# Side-chain substitutions in an antibody Fv against a PABC domain-containing protein

The target is a PABC domain-containing protein from *Glomus cerebriforme*.

Target sequence: MTLSPKERSLCLFNEQYLNKKIIEADAALKFANTEQYKEIEKFMETLKNKPLNEQKQKLGDRLFPKIKNLGLKSATASKVTIKLLDTDDLYELAYSMDDKEKLQQMVIAATKVIQSKLKV

Starting Fv, numbered sequentially along each chain: VH: EVKLEESGGGLVQAGGSMKLSCVASGFTLSKHWMNWVRQSPEKGLEWVAEILNKKYDYATHYAESVKGRFSISRDDSRSTVYLQMNNLRAEDTGIYYCTRNQSEKGFAMDYWGQGTSVTVSS VL: DIVLTQSPASLAVSPGQRATISCRPSESDTEFLFKLMNWFQQKPGQPPKLLIYAASELDSGVPARFTGSGSGTDFSLNIHPMEEDDIAMYFCQQLDFALMTFGGGTKLEIK

Backbone model:
Amino acid sequence: MTLSPKERSLCLFNEQYLNKKIIEADAALKFANTEQYKEIEKFMETLKNKPLNEQKQKLGDRLFPKIKNLGLKSATASKVTIKLLDTDDLYELAYSMDDKEKLQQMVIAATKVIQSKLKV
Amino acid sequence: EVKLEESGGGLVQAGGSMKLSCVASGFTLSKHWMNWVRQSPEKGLEWVAEILNKKYDYATHYAESVKGRFSISRDDSRSTVYLQMNNLRAEDTGIYYCTRNQSEKGFAMDYWGQGTSVTVSS
Amino acid sequence: DIVLTQSPASLAVSPGQRATISCRPSESDTEFLFKLMNWFQQKPGQPPKLLIYAASELDSGVPARFTGSGSGTDFSLNIHPMEEDDIAMYFCQQLDFALMTFGGGTKLEIK
Repeated sequence: MTLSPKERSLCLFNEQYLNKKIIEADAALKFANTEQYKEIEKFMETLKNKPLNEQKQKLGDRLFPKIKNLGLKSATASKVTIKLLDTDDLYELAYSMDDKEKLQQMVIAATKVIQSKLKV
Repeated sequence: EVKLEESGGGLVQAGGSMKLSCVASGFTLSKHWMNWVRQSPEKGLEWVAEILNKKYDYATHYAESVKGRFSISRDDSRSTVYLQMNNLRAEDTGIYYCTRNQSEKGFAMDYWGQGTSVTVSS
Repeated sequence: DIVLTQSPASLAVSPGQRATISCRPSESDTEFLFKLMNWFQQKPGQPPKLLIYAASELDSGVPARFTGSGSGTDFSLNIHPMEEDDIAMYFCQQLDFALMTFGGGTKLEIK
């Protein structure tokens, strides 16, 4: 027994869609179960009820060394750290800062924004 | 299915003006930074201008050779990027490509249009 | 300003052999020290096509015979085994701070 061309095409489309959703869900579950994620969650919980400026200070203390380790000079690393902390989503920043590739993307973007403001 | 289609090139006198357009399809333009890159036999490939997306306040950057004369802009609702070129010079002659950056590829230019030809006569 | 020096300017390689193209960024006083080296292929009458990003990552659909390597001020593109479909111009490109710089290109031909 063989599937028609139409039935075969529909099965392939559904399989591709489901595989994409499974991959996305699997990645989220693996990250949520890592010791890295759990440590960041605990850290952010300690900040939850503090004033925003204190939350930014504490997160910035973690973020700055990681940015500097990408090879930036201290003055530039400080400016980039401040720029990244100017965000609506400190949780996203906190969970992203230990992903080297994601951190590089954020640093590149922040650097371009900083440079555009120096003298357009 | 990603496509970038440039238009608006042609022959123009030195000192003149020209506006290039780049229509994007097959992807969501508003999620990408966009660039113009030009090519000539004398200079090879030369980056011209970049415009970031709305998340980064549409920040722009220009090569020193075109700063003050060229202006990059975008209209995300029309999926279109523009390059306004003023006070054109002979050295601006070349093929102008529209290209996009992909953040997940270190902002590499992963798709290029076919280009539009600009010839600046003296 | 960063200059990317590609060498050789022209290279002829027999099918099945190895082609090696070098890209050397000039040293400059910059605030942004890591380098994102990209490689592009351009065939006659076509726009450039991304081959390799971040020095060594193959773009989707690029054959495994293309290999990027290097760091600092010494980067290379290797093609092994060389095929006739690989006849093209090759360009390196680097993000340096807020600027993007291209190398002068290398013409690759069949010997």

All structures and changes in binding described here are computed predictions, not measurements.

## 1. Heavy-chain Trp33→Phe and light-chain Phe34→Leu

Heavy-chain Trp33→Phe with light-chain Phe34→Leu is predicted to boost affinity over the starting design. In CDR-H1, Phe33 keeps the tryptophan's contacts with target Ala109 and Lys112 but not Ile108. In CDR-L1, Leu34 gives up the phenylalanine's hold on target Leu70, Gln104 and Ile108. Heavy-chain Ser103 settles against target Gln105, but the contacts do not readily explain the gain. This design becomes the baseline.

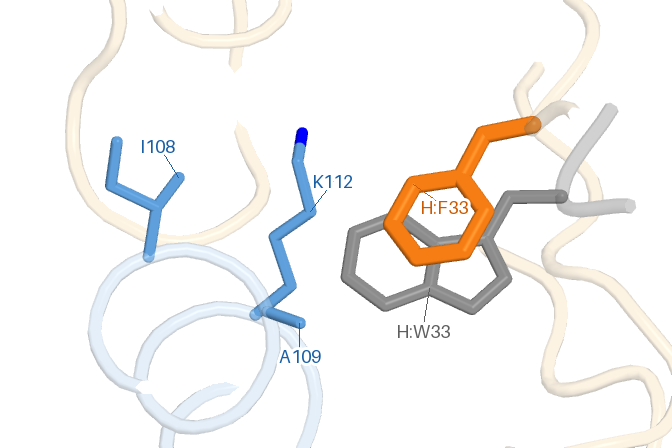
Heavy-chain Trp33→Phe beside target Ile108, Ala109 and Lys112, with the old side chain gray, the new one orange and target residues blue. Dashes in these pictures mark polar contacts in a single prediction; some don't hold up in repeat predictions, and the text doesn't count them.

## 2. Heavy-chain Tyr56→Asn and light-chain Leu33→Gln

The predicted effect of heavy-chain Tyr56→Asn with light-chain Leu33→Gln is weaker binding. Tyr56, in CDR-H2, covers target Ala109 and Val113, whereas the small, polar asparagine reaches only Val113. Gln33 trades a marginal contact with target Thr111 for a backbone hydrogen bond to Gly71, and light-chain Asp29 loses its salt bridge to target Lys73. Either loss could contribute, and the baseline stands.

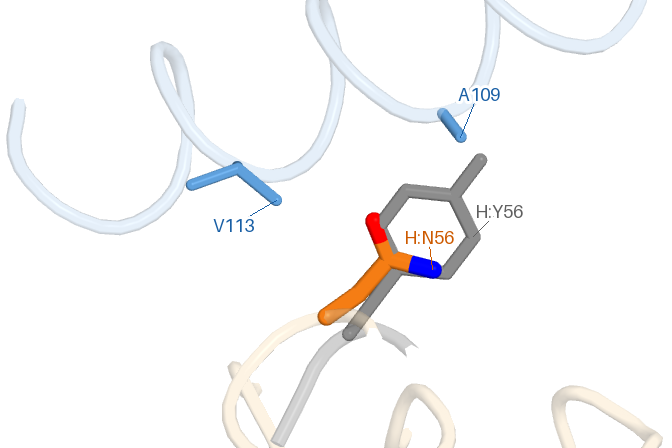
Heavy-chain Tyr56→Asn with target Ala109 and Val113.

## 3. Heavy-chain Tyr56→Pro and light-chain Asp29→Glu and Leu99→Gly

With heavy-chain Tyr56→Pro and light-chain Asp29→Glu and Leu99→Gly, the modelled interaction is weakened. Proline only grazes target Val113, and Glu29, despite keeping the charge, does not reproduce the salt bridge to target Lys73. Position 99, in CDR-L3, is peripheral before and after. The Fv shifts on the target, possibly because proline and glycine alter loop conformations. None of the substitutions is kept.

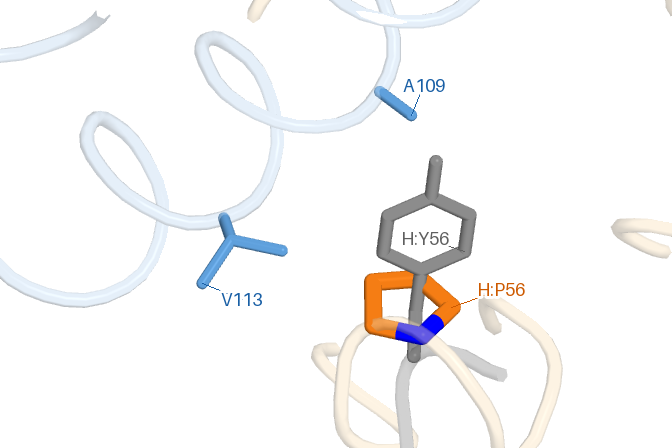
Heavy-chain Tyr56→Pro with target Ala109 and Val113.

## 4. Heavy-chain Leu52→Ile and Tyr56→Phe and light-chain Phe32→Met

The Fv bearing heavy-chain Leu52→Ile and Tyr56→Phe and light-chain Phe32→Met is expected to bind far worse than the baseline. Both heavy-chain positions retain their partners. Phe32, however, lies in a largely hydrophobic patch of target Leu70, Leu72, Gln104, Val107 and Ile108, while methionine makes only a backbone hydrogen bond to Gly71. Vacating this patch plausibly contributes, although the Fv also moves and loses the salt bridge to target Lys73. The design is discarded.

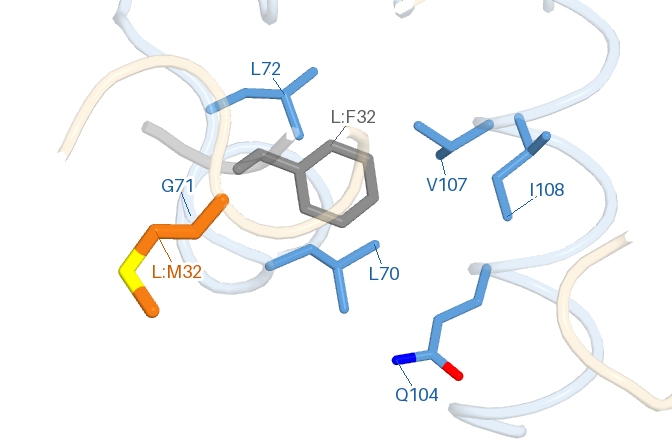
Light-chain Phe32→Met with target Leu70, Gly71, Leu72, Gln104, Val107 and Ile108.

## 5. Heavy-chain Tyr56→Asn and Gly106→Phe

Under heavy-chain Tyr56→Asn and Gly106→Phe, predicted binding stays about level. Asn56 again misses target Ala109. In CDR-H3, where glycine only brushed target Ile108, the new ring lies across Glu101, Gln104, Gln105 and Ile108. This added surface may offset the loss at position 56. The baseline is unchanged.

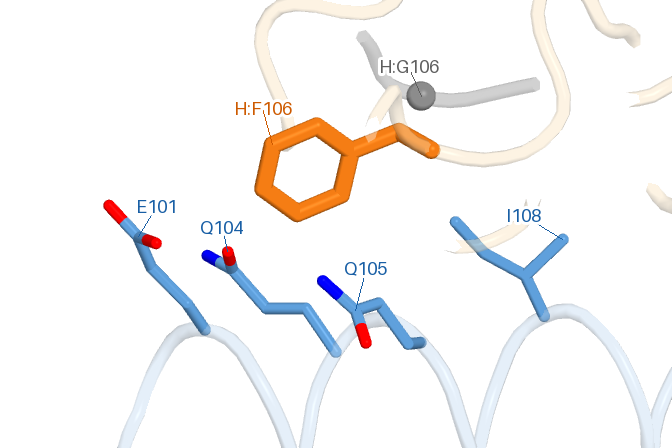
Heavy-chain Gly106→Phe with target Glu101, Gln104, Gln105 and Ile108.

## 6. Heavy-chain Phe33→Tyr and light-chain Phe97→Tyr

Heavy-chain Phe33→Tyr with light-chain Phe97→Tyr severely compromises predicted affinity. In the baseline, Phe33 meets target Ala109 and Lys112, and Phe97, in CDR-L3, meets Thr111 and Gln115. An added hydroxyl can be costly if buried without a partner, but the variant cannot be placed reliably on the target, so this remains conjecture. Both phenylalanines stay.

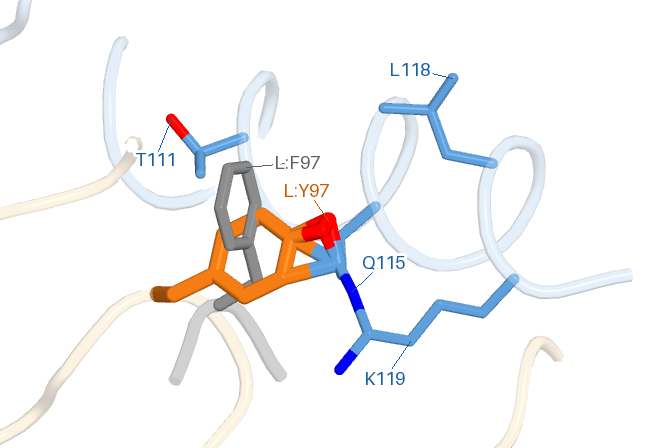
Light-chain Phe97→Tyr with target Thr111, Gln115, Leu118 and Lys119.

## 7. Heavy-chain Lys31→Tyr and Glu50→Gln and light-chain Leu99→Ser

The expected effect of heavy-chain Lys31→Tyr and Glu50→Gln with light-chain Leu99→Ser is much weaker binding. Again no dependable complex emerges. Lys31 and Leu99 have little or no contact in the baseline, whereas Glu50 forms a salt bridge with target Lys112 that neutral glutamine cannot make. The lost charge is the leading suspect, though it is not tested alone. The baseline is retained.

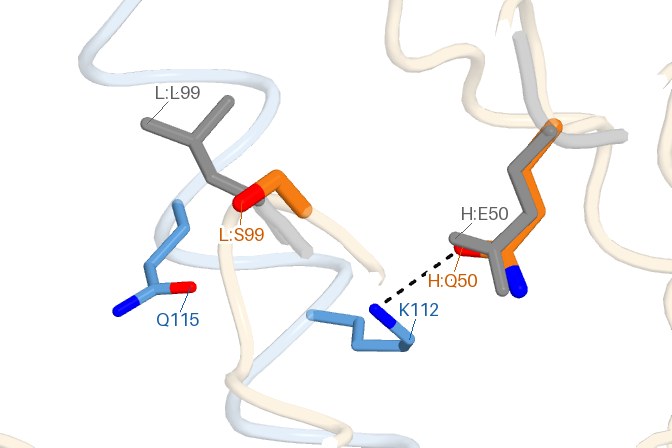
Heavy-chain Glu50→Gln and light-chain Leu99→Ser with target Lys112 and Gln115.

## 8. Heavy-chain Ser103→Gln and Gly106→Phe and light-chain Phe97→Leu

With heavy-chain Ser103→Gln and Gly106→Phe and light-chain Phe97→Leu, the modelled interaction is strengthened. Gln103 remains against target Gln105, and Leu97 preserves the contacts with Thr111 and Gln115. Phe106 adds packing along target Glu101, Gln104 and Gln105, this time with Tyr56 intact. Heavy-chain Tyr56 and Phe107 gain target Ala110 and Ala109, respectively, and heavy-chain Asp57 pairs with Lys83, while the Lys73 salt bridge is lost. Broader coverage of the target helix may explain the gain, and all three substitutions enter the baseline.

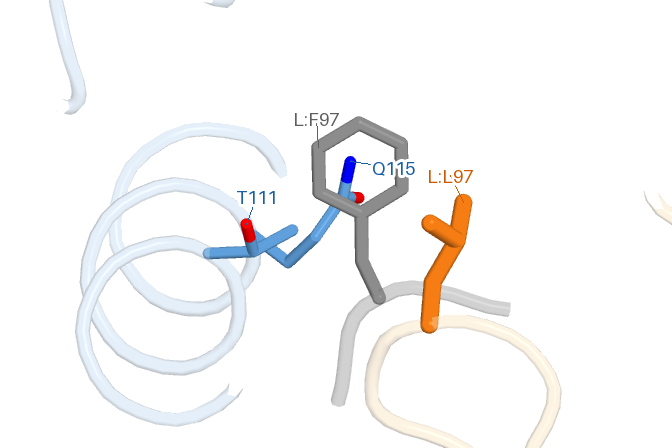
Light-chain Phe97→Leu with target Thr111 and Gln115.

## 9. Heavy-chain Glu104→Arg and Phe106→Tyr

The Fv bearing heavy-chain Glu104→Arg and Phe106→Tyr is expected to bind about as well as the baseline. Position 104 only skims target Gln105 with either charge. Tyr106 loses target Glu101 but still rests on Gln104 and Gln105, and hydrogen-bonds to Gln104. This polar surface appears to accept either ring. Neither substitution is adopted.

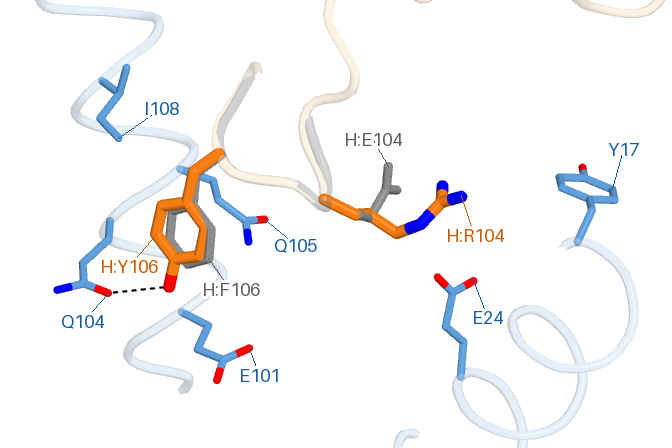
Heavy-chain Phe106→Tyr and Glu104→Arg, with the old binder overlaid on the new pose, near target Tyr17, Glu24, Glu101, Gln104, Gln105 and Ile108.

## 10. Heavy-chain Tyr56→Trp, Gln103→His and Glu104→Thr

Under heavy-chain Tyr56→Trp, Gln103→His and Glu104→Thr, predicted binding goes down. Tryptophan keeps the tyrosine's partners and extends to target Leu84 and Met106. His103 replaces packing against target Gln105 with a backbone hydrogen bond, Thr104 stays marginal, and heavy-chain Phe107 leaves target Ala109. The wider footprint at position 56 brings no net benefit in this combination, and the baseline holds.

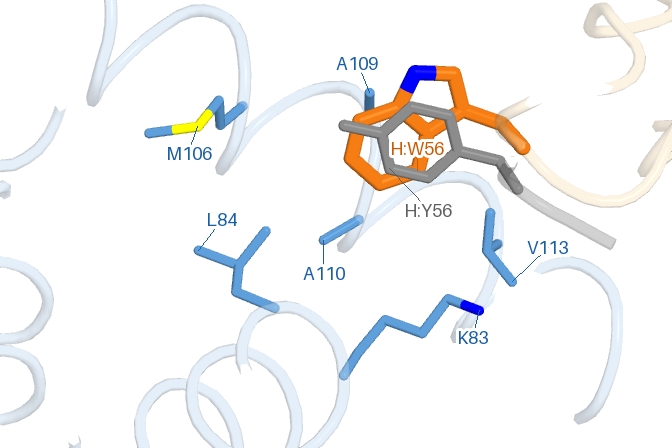
Heavy-chain Tyr56→Trp with target Lys83, Leu84, Met106, Ala109, Ala110 and Val113.

## 11. Heavy-chain Tyr56→Val and light-chain Glu31→Ser

Heavy-chain Tyr56→Val with light-chain Glu31→Ser is predicted to reduce affinity sharply. Valine touches target Val113 but falls short of Ala109 and Ala110, and neighboring Asp57 loses its salt bridge to target Lys83. Light-chain position 31 only skirts the target around Gly71 and Leu72 in both designs, so the CDR-H2 losses seem the likelier cause. The design is set aside.

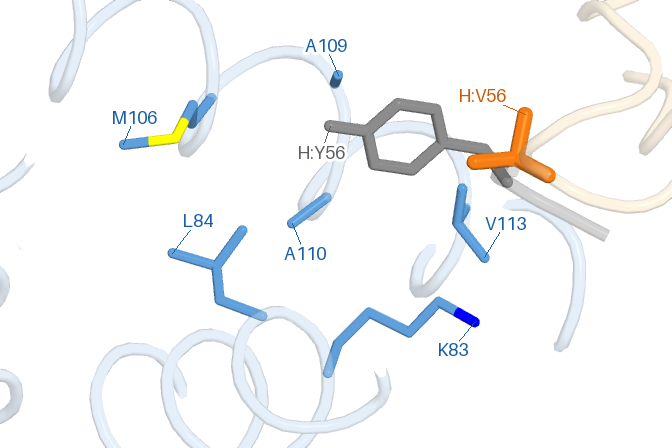
Heavy-chain Tyr56→Val with target Lys83, Leu84, Met106, Ala109, Ala110 and Val113.

## 12. Heavy-chain Tyr56→Phe and Phe106→Pro

The computed effect of heavy-chain Tyr56→Phe and Phe106→Pro is far weaker binding. Phe56 keeps the tyrosine's contacts and adds target Leu84 and Met106. Pro106 and heavy-chain Gln103 both lose target Gln105, heavy-chain Phe33 moves from Lys112 to Gln105, and heavy-chain Lys67 approaches the like-charged target Lys119. Proline may distort CDR-H3, but a role for the missing tyrosine hydroxyl cannot be excluded. The baseline remains.

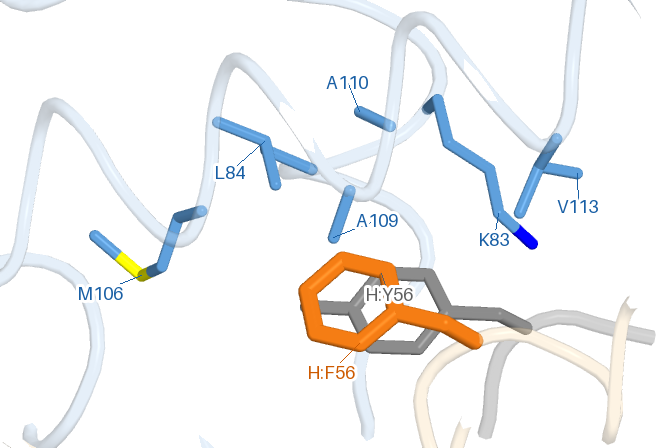
Heavy-chain Tyr56→Phe with target Lys83, Leu84, Met106, Ala109, Ala110 and Val113.

## 13. Heavy-chain Tyr56→Ile and Gln103→Thr

With heavy-chain Tyr56→Ile and Gln103→Thr, the modelled interaction is greatly weakened. Like valine, isoleucine retains only target Val113, and the salt bridge to Lys83 disappears. Thr103 stays against target Gln105 and adds a backbone hydrogen bond, but the Fv shifts and heavy-chain Phe106 and Phe107 lose target Gln105 and Ala109, respectively. A branched aliphatic side chain seems a poor replacement for the flat ring at position 56. Neither substitution is carried forward.

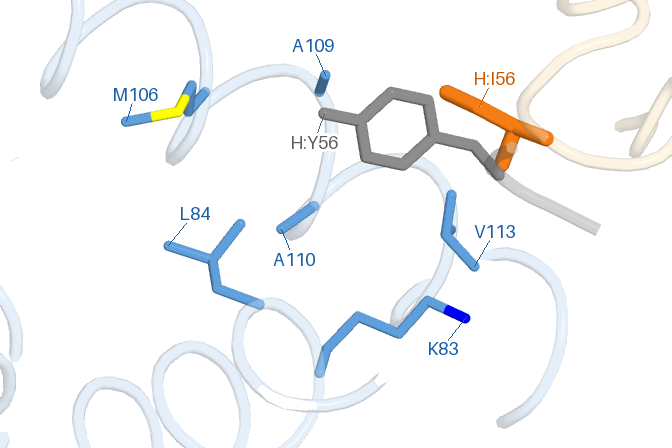
Heavy-chain Tyr56→Ile with target Lys83, Leu84, Met106, Ala109, Ala110 and Val113.

## 14. Heavy-chain Gln103→Ala and Phe106→Leu

The Fv bearing heavy-chain Gln103→Ala and Phe106→Leu is expected to bind worse than the baseline. Alanine scarcely reaches target Gln105, and leucine keeps Gln104 but trades Glu101 and Gln105 for Ile108. The contacts that heavy-chain Tyr56, Asp57 and Phe107 gained in design 8 also vanish, suggesting that bulk in CDR-H3 helps seat the neighboring loop. The larger residues are kept.

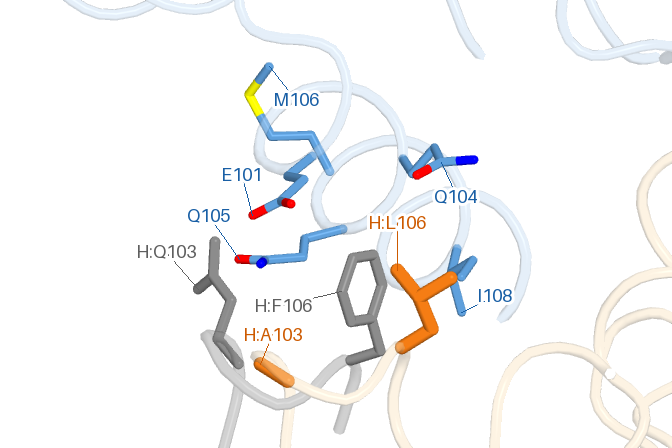
Heavy-chain Phe106→Leu and Gln103→Ala with target Glu101, Gln104, Gln105, Met106 and Ile108.

## 15. Light-chain Phe32→Leu and Leu33→Gln

Under light-chain Phe32→Leu and Leu33→Gln, predicted binding goes up. Unlike methionine in design 4, Leu32 stays on target Leu72, Val107 and Ile108, adding Leu70 and a backbone hydrogen bond to Gln104. Where Leu33 bonded to target Leu70 through its backbone, Gln33 rests against Leu70 and hydrogen-bonds to Lys100 and the Asn69 backbone. These gains apparently outweigh the loss of heavy-chain Phe107 from target Ala109 and light-chain Leu97 from Gln115. Gln33 makes different contacts in design 2, so its value probably depends on context. The pair joins the baseline.

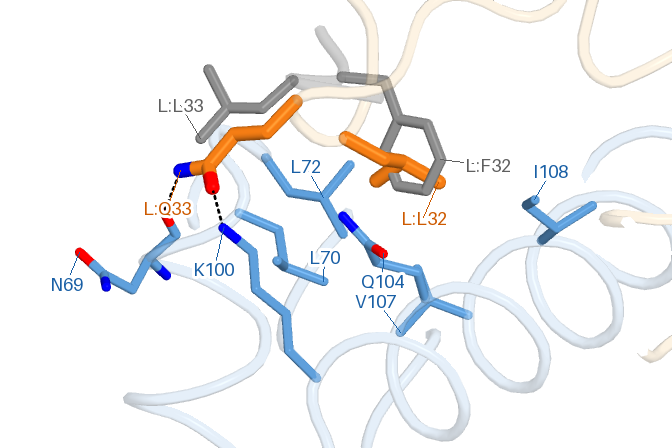
Light-chain Phe32→Leu and Leu33→Gln with target Asn69, Leu70, Leu72, Lys100, Gln104, Val107 and Ile108.

## 16. Heavy-chain Ala59→Val and Gln103→Glu and light-chain Leu34→Arg

Heavy-chain Ala59→Val and Gln103→Glu with light-chain Leu34→Arg compromise predicted affinity. Val59 firms up a slight contact with target Val113, and Glu103 leaves target Gln105 for a salt bridge with Lys102. Arg34 loses the leucine's contact with target Gln104, while light-chain Leu32 loses Leu72 and its hydrogen bond. Although light-chain Glu31 also pairs with target Lys100, the new charge pairs do not seem to repay the disturbed packing. The baseline stands.

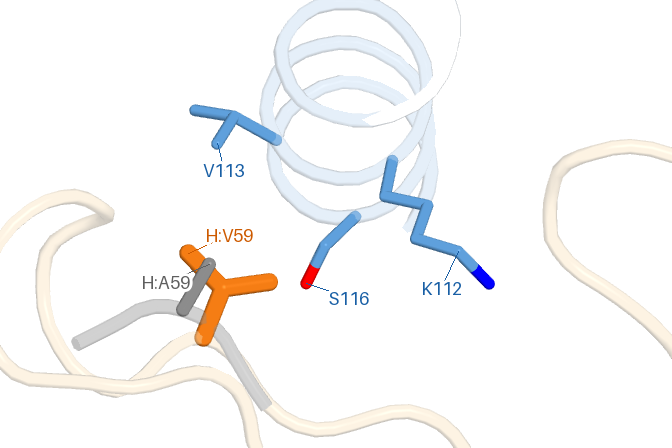
Heavy-chain Ala59→Val with target Lys112, Val113 and Ser116.

## What the predictions favor

Design 15 is the best overall, with a confidently modelled interface and far better predicted binding than the starting Fv. It carries heavy-chain Trp33→Phe, Ser103→Gln and Gly106→Phe, and light-chain Phe32→Leu, Leu33→Gln, Phe34→Leu and Phe97→Leu.

Final sequence: VH: EVKLEESGGGLVQAGGSMKLSCVASGFTLSKHFMNWVRQSPEKGLEWVAEILNKKYDYATHYAESVKGRFSISRDDSRSTVYLQMNNLRAEDTGIYYCTRNQQEKFFAMDYWGQGTSVTVSS VL: DIVLTQSPASLAVSPGQRATISCRPSESDTELQLKLMNWFQQKPGQPPKLLIYAASELDSGVPARFTGSGSGTDFSLNIHPMEEDDIAMYFCQQLDLALMTFGGGTKLEIK

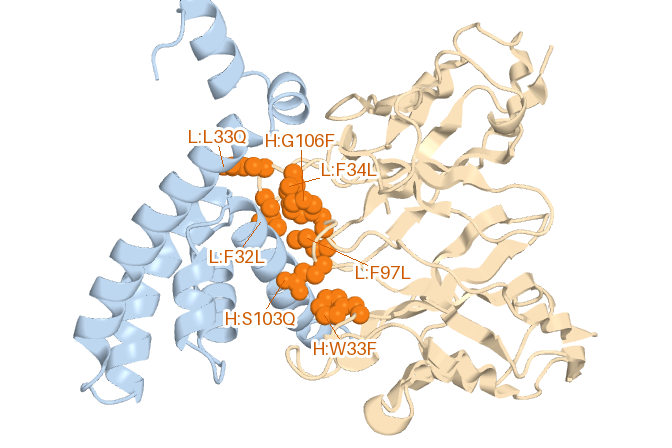
The final complex, with the target pale blue, the binder pale orange and side chains that differ from the start shown as orange spheres.

Because substitutions are always made in groups, individual preferences are inferred. The predictions favor enclosing target Lys112 with an acidic heavy-chain Glu50, flanked by Phe33, Leu52 and His61. Heavy-chain Tyr56 suits the small nonpolar side chains of target Ala109, Ala110 and Val113, with Asp57 nearby to pair with Lys83; no design replacing this tyrosine improves on its baseline. Around target Gln105, they favor heavy-chain Gln103, an aromatic ring at 106, and Phe107 reaching Ile108.

On the light chain, the predictions favor Leu32 in the hydrophobic patch of target Leu70, Leu72, Val107 and Ile108, with polar Gln33 at its rim. Leucines at 34 and 97 fit against target Gln104 and Thr111, respectively. The predictions argue against neutralizing heavy-chain Glu50, placing proline at heavy-chain 56 or 106, putting tyrosine at both heavy-chain 33 and light-chain 97, and adding salt bridges at the expense of existing packing.